# A three-helix minibinder against a YhcG N-terminal domain-containing protein

The target is a YhcG N-terminal domain-containing protein from Bacteroidota: MSNAKHMSKIIQDGDYNDLVSKISTRYTDGQYQAVRAVNIGLLDTYWQIGQYIVEFEQGGSERATYGKALINNLSDDLSVIHGKGFSRSNLIYMRLLYLEYPISEKPSHLLSWSHYVELLKIDDKLERNFYEQQSIIEKWSIPELKRQNN

The starting design is a 70-residue minibinder: QSLYEKLGFESEEDFRADNRKFLADMQDNLEGFEELQASGELSEEEAEDVQYFIDSHRAMIAEIEEYLAQ

Computed backbone of the complex, before any changes:
């Protein structure tokens, strides 16, 4: 606001004002993209990790010997490498995210990971899809989503 | 029937111990959004979007904390 006030004519204020405006718009656009990119990146990453887990589980008899131990082993090994992010619950939800939202039904980037964690607790697929759509349309909070699931 | 059984945990004690780690995972996600909100001047629309993601993670964190306090 204050920067749009008056530029001296001796500074060629038209060209300089255009520069300031271009920089400001690009910066603002970049920050808005970063908001969505953080959420998009988080959901896309978790979905793809889920894909990797499921495809490994389906990949033959050698891989079948991991069975129930696969998630435990991944949680331990990935936690050593990366620290946080790989509790067994989180990995299980990533696996379920891929199973319940395959590539033709990928999760909406308008909802958070927390919304999908709550949605994945719903057993009935038709009910889950309804609550997903209502959460998007009505911008439900997590408490609202939980109350509807009762 | 119970959440821990649906998720394939062998006991509630095992699930409870894992939930301490899951809490930390959700706190890590929240920190990312909080850093973004604090990073500079966001438009009103951008601030609302970030706040929605912050609020959702805070609500999930509170749910986990409530479970762990039982």
């Amino acid at each position: 606001m204050s920067n749009a006030k008056h530029m001296s004519k001796i500074i060629q204020d038209g060209d300089y004002n255009d520069l300031v405006s271009k920089i400001s718009t690009r910066y603002t656009d970049g920050q808005y993209q970063a908001v969505r990119a953080v959420n998009i990146g988080l959901l896309d990453t978790y979905w793809q990790i889920g894909q990797y887990i499921v495809e490994f589980e389906q990949g033959g008899s050698e891989r079948a010997t991991y069975g129930k131990a696969l998630i435990n082993n991944l949680s331990d090994d990935l936690s050593v490498i990366h620290g946080k992010g790989f509790s067994r619950s989180n990995l299980i939800y990533m696996r379920l995210l891929y199973l319940e939202y395959p590539i033709s039904e990928k999760p909406s980037h308008l909802l958070s990971w927390s919304h999908y964690v709550e949605l994945l607790k719903i057993d009935d697929k038709l009910e889950r899809n309804f609550y997903e759509q209502q959460s998007i349309i009505e911008k439900w909070s997590i408490p609202e989503l939980k109350r509807q699931n009762n | 029937q119970s959440l821990y059984e649906k998720l394939g945990f062998e006991s509630e004690e095992d699930f409870r111990a894992d939930n301490r780690k899951f809490l930390a995972d959700m706190q890590d996600n929240l920190e990312g959004f909080e850093e973004l909100q604090a990073s500079g001047e966001l438009s009103e629309e951008e601030a609302e979007d970030v706040q929605y993601f912050i609020d959702s993670h805070r609500a999930m964190i509170a749910e986990i904390e409530e479970y762990l306090a039982q």

The site is mostly helical. The binder's first helix lies by target Ile92, Tyr93 and Lys121. Its second runs from target Arg88 past Trp113 to Val38, and its third meets target Ser112, His115, Trp140 and Lys146.

All structures and binding effects described here are computed, not measured. Each mutant is made from and compared with the reference, meaning the best design so far.

## Leu7Phe + His57Met

Binder Leu7, in the first helix, packs against target Ile92 and Tyr93. His57, in the third, only grazes target Leu42, Ser112, Trp113 and Ser114.

Carrying both edits, the binder is predicted to bind much less readily. Phe7 additionally reaches target Leu96, while Met57 merely brushes Ser114. Elsewhere, binder Leu3, Asp25 and Met26 lose packing against target Lys121, Asn90 and Ser114, respectively. The larger ring may displace the binder, but either edit could be responsible.

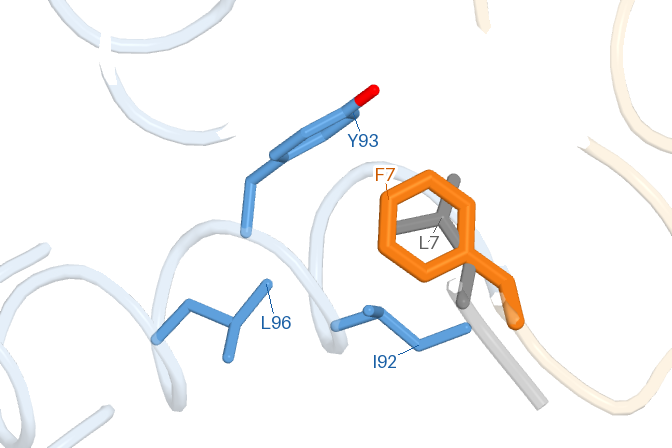
Leu7Phe beside target Ile92, Tyr93 and Leu96, with the old side chain gray, the new one orange and target residues blue. Only one of the repeated predictions is pictured each time, with dashes for its possible hydrogen bonds; the text counts only contacts that most of the models share.

## Asn29Phe

In the second helix, binder Asn29 rests against target Leu42 and hydrogen-bonds to Tyr46.

Compared with the reference, Asn29Phe is predicted to reduce affinity sharply, and the mutant cannot be placed reliably on the target. Phenylalanine cannot keep the hydrogen bond and is probably too bulky for the space.

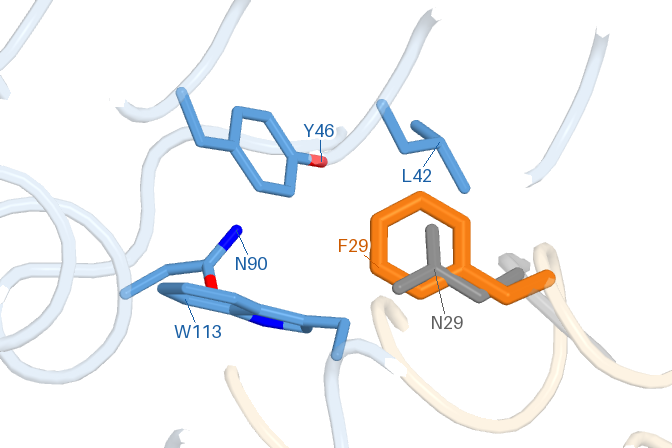
Asn29Phe with target Leu42, Tyr46, Asn90 and Trp113.

## Asp18Asn + Phe33Arg

Both positions lie in the second helix. Binder Asp18 forms a salt bridge with target Arg88 and hydrogen-bonds to Ser89 and the backbone of both residues. Phe33 packs against target Val38 and Asn39.

With this pair, the binder likely ranks far below the reference. Its position on the target is uncertain. Neutralizing the aspartate and putting a charge against a valine could each be costly, and the two effects cannot be separated.

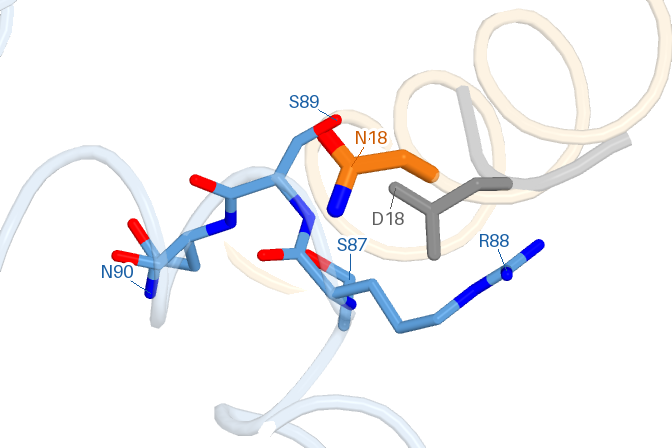
Asp18Asn, laid onto the reference pose, with target Ser87, Arg88, Ser89 and Asn90.

## Phe15Asn

Binder Phe15, early in the second helix, makes only glancing contact with target Ser89.

The Phe15Asn mutant is expected to bind far less readily, and no dependable binding arrangement emerges. So marginal a contact does not explain this. The ring may instead support the binder's own fold.

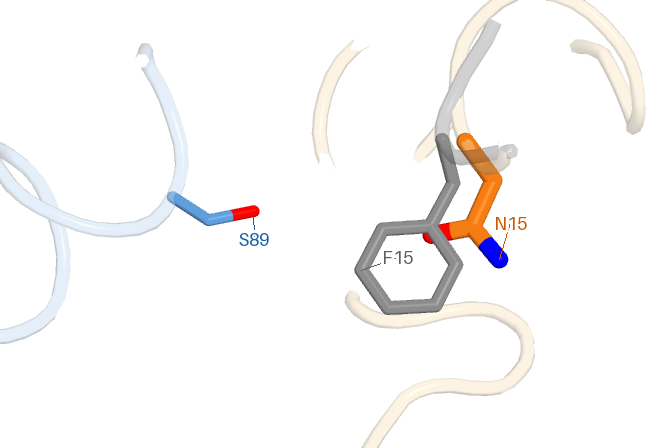
Phe15Asn, superposed on the reference pose, near target Ser89.

## Leu3Glu

Binder Leu3, in the first helix, leans on target Lys121.

Leu3Glu is predicted to preserve affinity, and the reference stays. Glu3 forms a salt bridge with Lys121, but binder Glu63 loses its bridge to that lysine, and binder Lys6 loses its bridge to target Asp123. The gain and losses may cancel.

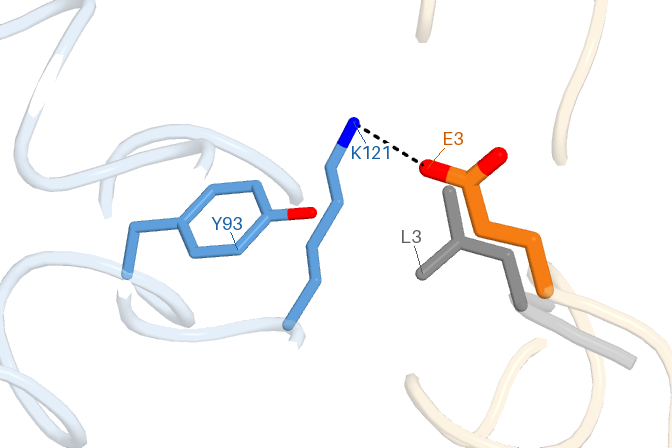
Leu3Glu with target Tyr93 and Lys121.

## Glu63Asp

Late in the third helix, binder Glu63 pairs with target Lys121 and Lys146, while lying near the like-charged Glu118.

With Glu63Asp, the binder likely ranks alongside the reference, which is retained. The shorter acid keeps the Lys146 bridge, loses the one to Lys121 and remains near Glu118. The Lys121 bridge appears dispensable.

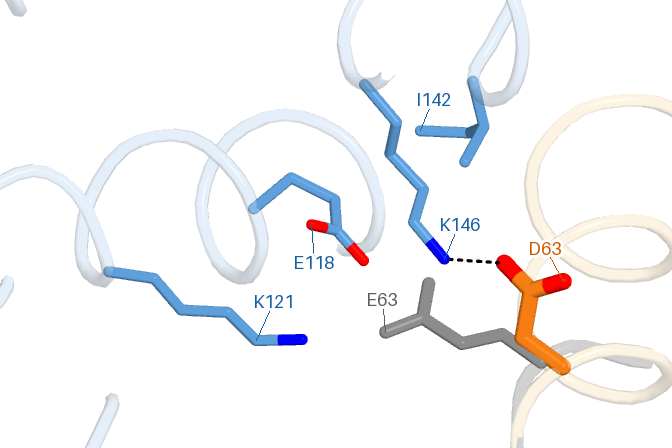
Glu63Asp among target Glu118, Lys121, Ile142 and Lys146.

## Asp14Glu

Binder Asp14, in the second helix, forms a salt bridge with target Arg88.

Bearing Asp14Glu, the binder is expected to bind about as before, so the reference stands. Glu14 keeps the bridge and adds packing against Arg88, while binder Ser56 loses its hydrogen bond to target Ser112. The flexible arginine seems to accommodate either length of acid.

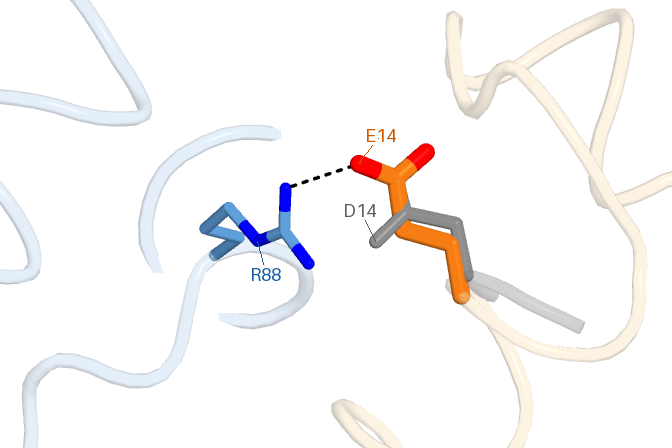
Asp14Glu next to target Arg88.

## Phe9Ser + Tyr52Phe

Binder Phe9, in the first loop, packs against target Arg88 and Ile92. Tyr52, in the third helix, lies against target His115, Lys139 and Trp140, hydrogen-bonding to His115 and the Trp140 backbone.

Together the edits are predicted to reduce affinity greatly, leaving no trustworthy model of the complex. One removes a nonpolar ring and the other a hydrogen-bonding hydroxyl. Either loss, or both, could account for the drop.

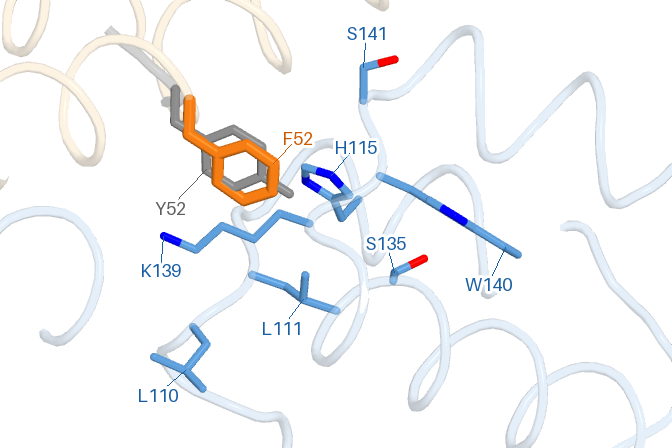
Tyr52Phe with nearby target residues including His115, Lys139 and Trp140.

## Phe15Asp

This edit returns to binder Phe15, whose ring just skims target Ser89.

With Phe15Asp, the binder likely ranks far below the reference, and its placement is unresolved. Asparagine and aspartate fare alike, so the likelier cause is loss of the large nonpolar side chain rather than added charge.

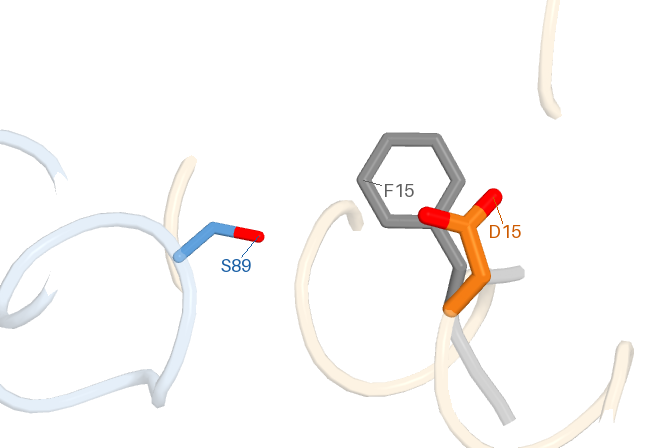
Phe15Asp, overlaid on the reference pose, near target Ser89.

## Phe9Met

Here binder Phe9, which sits against target Arg88 and Ile92, changes alone.

The Phe9Met mutant is predicted to bind about as readily as the reference and is not carried forward. Met9 keeps Arg88 and trades Ile92 for Ser89. Binder Met26 loses contact with target Ser114, and binder Ser56 with target Ser112 and Ile142. An aromatic ring seems unnecessary here, at least when a sizeable nonpolar side chain replaces it.

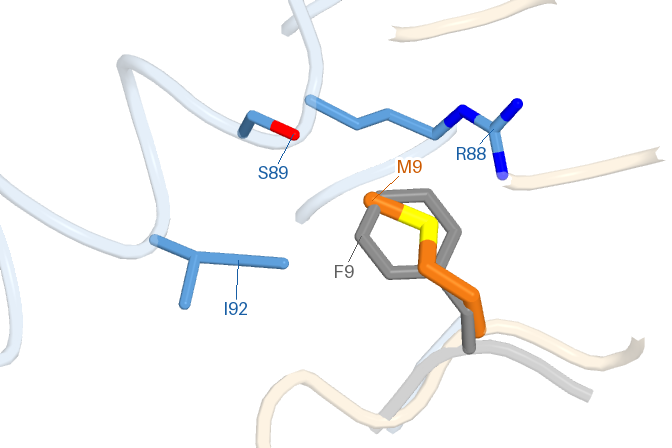
Phe9Met with target Arg88, Ser89 and Ile92.

## Ala47Leu

Binder Ala47, in the third helix, has no persistent contact with the target.

Ala47Leu is predicted to enhance affinity, and this mutant becomes the reference. Leu47 has no lasting target contact either, so its contacts do not explain the gain. It may improve packing between the binder's own helices.

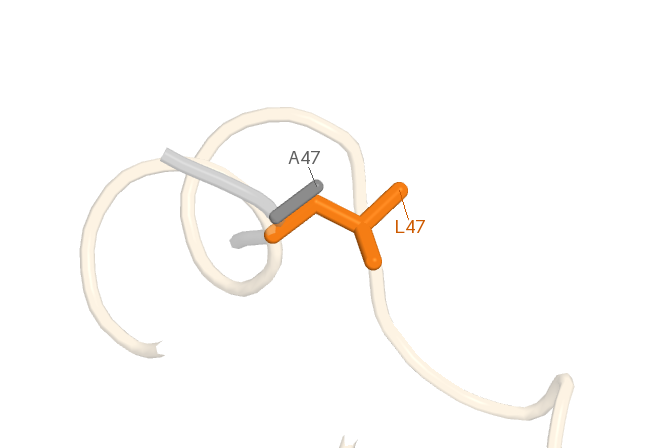
Ala47Leu, with no target residue close enough to draw.

## Glu46Arg

Neighboring binder Glu46 lightly touches the target from Tyr32 to Val35.

With Glu46Arg, the binder likely ranks below the Ala47Leu reference. Arg46 makes no stable target contact. Reversing the charge may be unfavorable near a stretch that leads into target Arg36.

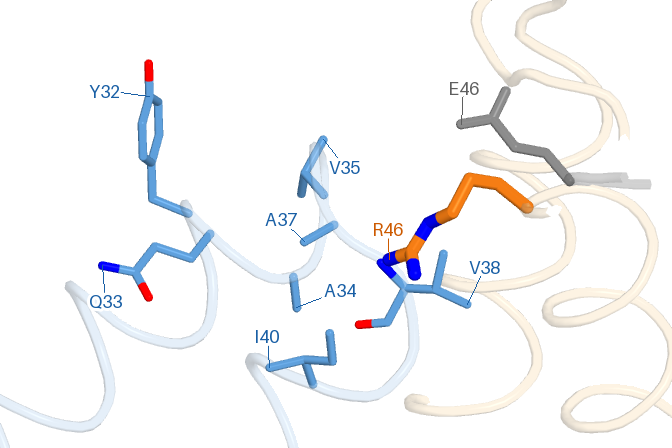
Glu46Arg near target Tyr32, Gln33, Ala34 and Val35.

## Glu46Ile

The same binder glutamate, at the fringe of target Tyr32 to Val35, now becomes nonpolar.

Carrying Glu46Ile, the binder is expected to bind less readily, although Ile46 packs against target Thr28 and Tyr32. Both replacements remove the carboxylate, which suggests that the acid suits this spot better than added packing does.

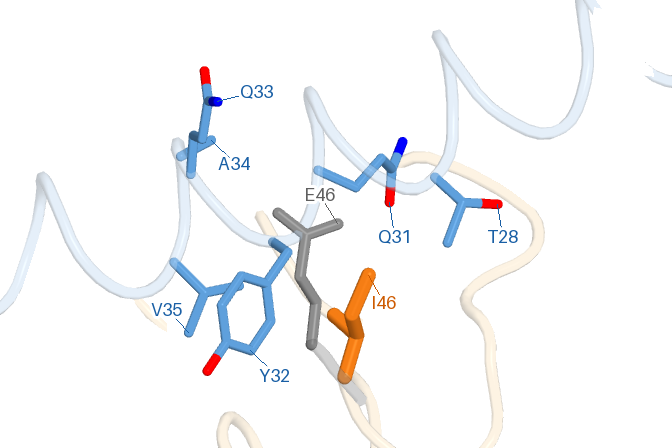
Glu46Ile near target Thr28, Gln31, Tyr32 and Val35.

## Ser56Thr

In the current reference, binder Ser56 of the third helix hydrogen-bonds through its backbone to target Ser114.

Ser56Thr is predicted to reduce affinity steeply. Thr56 hydrogen-bonds to target Ser112 and packs against His115 and Ile142, but the Ser114 bond is gone. The added methyl group may crowd a close approach, and branched threonine also suits a helix less well.

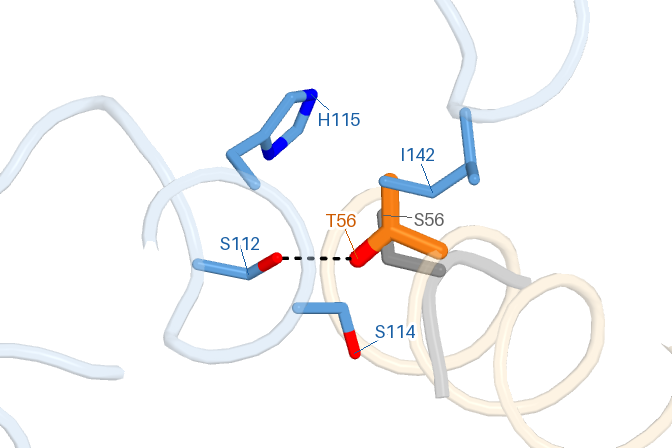
Ser56Thr among target Ser112, Ser114, His115 and Ile142.

## Ala24Val + His57Asp

Binder Ala24, in the second helix, makes no regular target contact. His57 brushes target Ser112, Trp113 and Ser114.

With these edits, the binder likely ranks above the reference, and both are carried forward. Val24 packs against target Lys84. Asp57 hydrogen-bonds to target Ser114, while binder Ser56 gives up its backbone bond to that residue. Valine suits the nonpolar stem of a lysine and aspartate suits a serine hydroxyl, but neither edit can be credited alone.

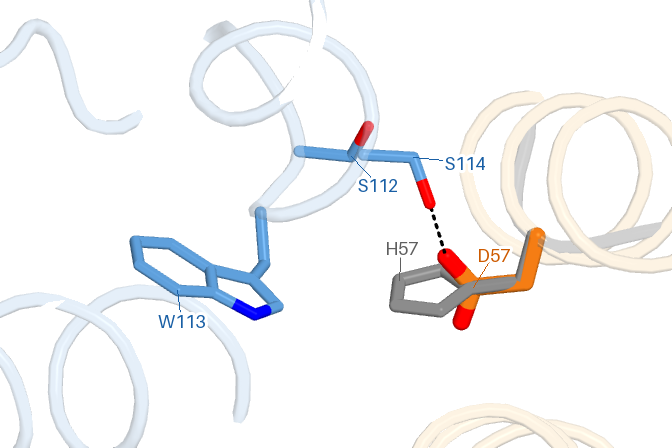
His57Asp beside target Ser112, Trp113 and Ser114.

## Phe22Leu

Binder Phe22, in the second helix, spans target Ser89, Asn90, Tyr93 and Val117.

The Phe22Leu mutant is predicted to bind less readily than the new reference. Leu22 keeps Ser89 and Asn90 but no longer reaches Tyr93 or Val117, probably leaving this nonpolar patch underfilled.

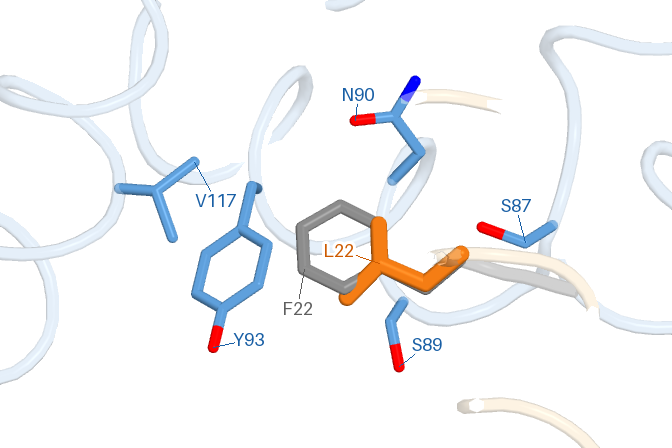
Phe22Leu with target Ser87, Ser89, Asn90, Tyr93 and Val117.

## The final design: Ala24Val + Ala47Leu + His57Asp

The best design is predicted to bind better than the start, with a confidently modelled interface: QSLYEKLGFESEEDFRADNRKFLVDMQDNLEGFEELQASGELSEEELEDVQYFIDSDRAMIAEIEEYLAQ

Its third helix also engages target Tyr32, Val35 and Arg36, and binder Glu46 hydrogen-bonds to the backbone of target Ala34.

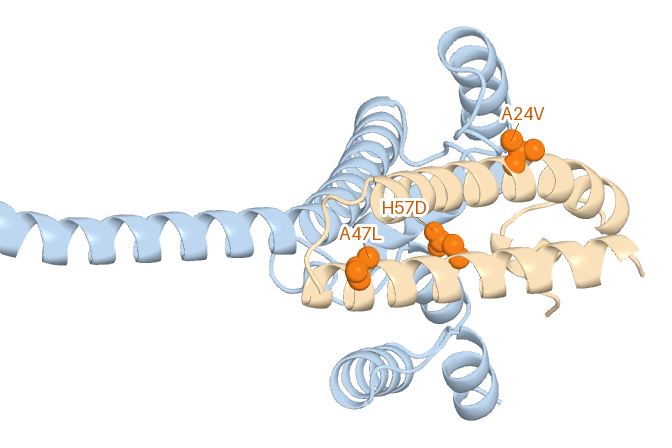
The final complex, with the target pale blue, the binder pale orange and side chains that differ from the start as orange spheres.

## What this target wants from a binder

The predictions favor a large ring at binder position 22, reaching target Tyr93 and Val117, a compact polar Asn29 facing target Tyr46, and a small Ser56 by target Ser114. They also favor Phe15, Glu46 and Leu47, the first and last perhaps for the binder's own structure. Val24 and Asp57 are favored as a pair.

Binder Asp18 at target Arg88, Phe33 at target Val38, Tyr52 at target His115 and Leu7 at target Ile92 also carry the modelled interface. They are worth keeping, though each was changed only alongside another edit. There is more latitude elsewhere: either acid serves at binder position 14 or 63, methionine at 9 and glutamate at 3.

The predictions disfavor extra bulk at binder positions 29 and 56, leucine at 22, small polar residues at 15, and arginine or isoleucine at 46. New contacts alone, as Thr56 and Ile46 show, do not ensure better predicted binding.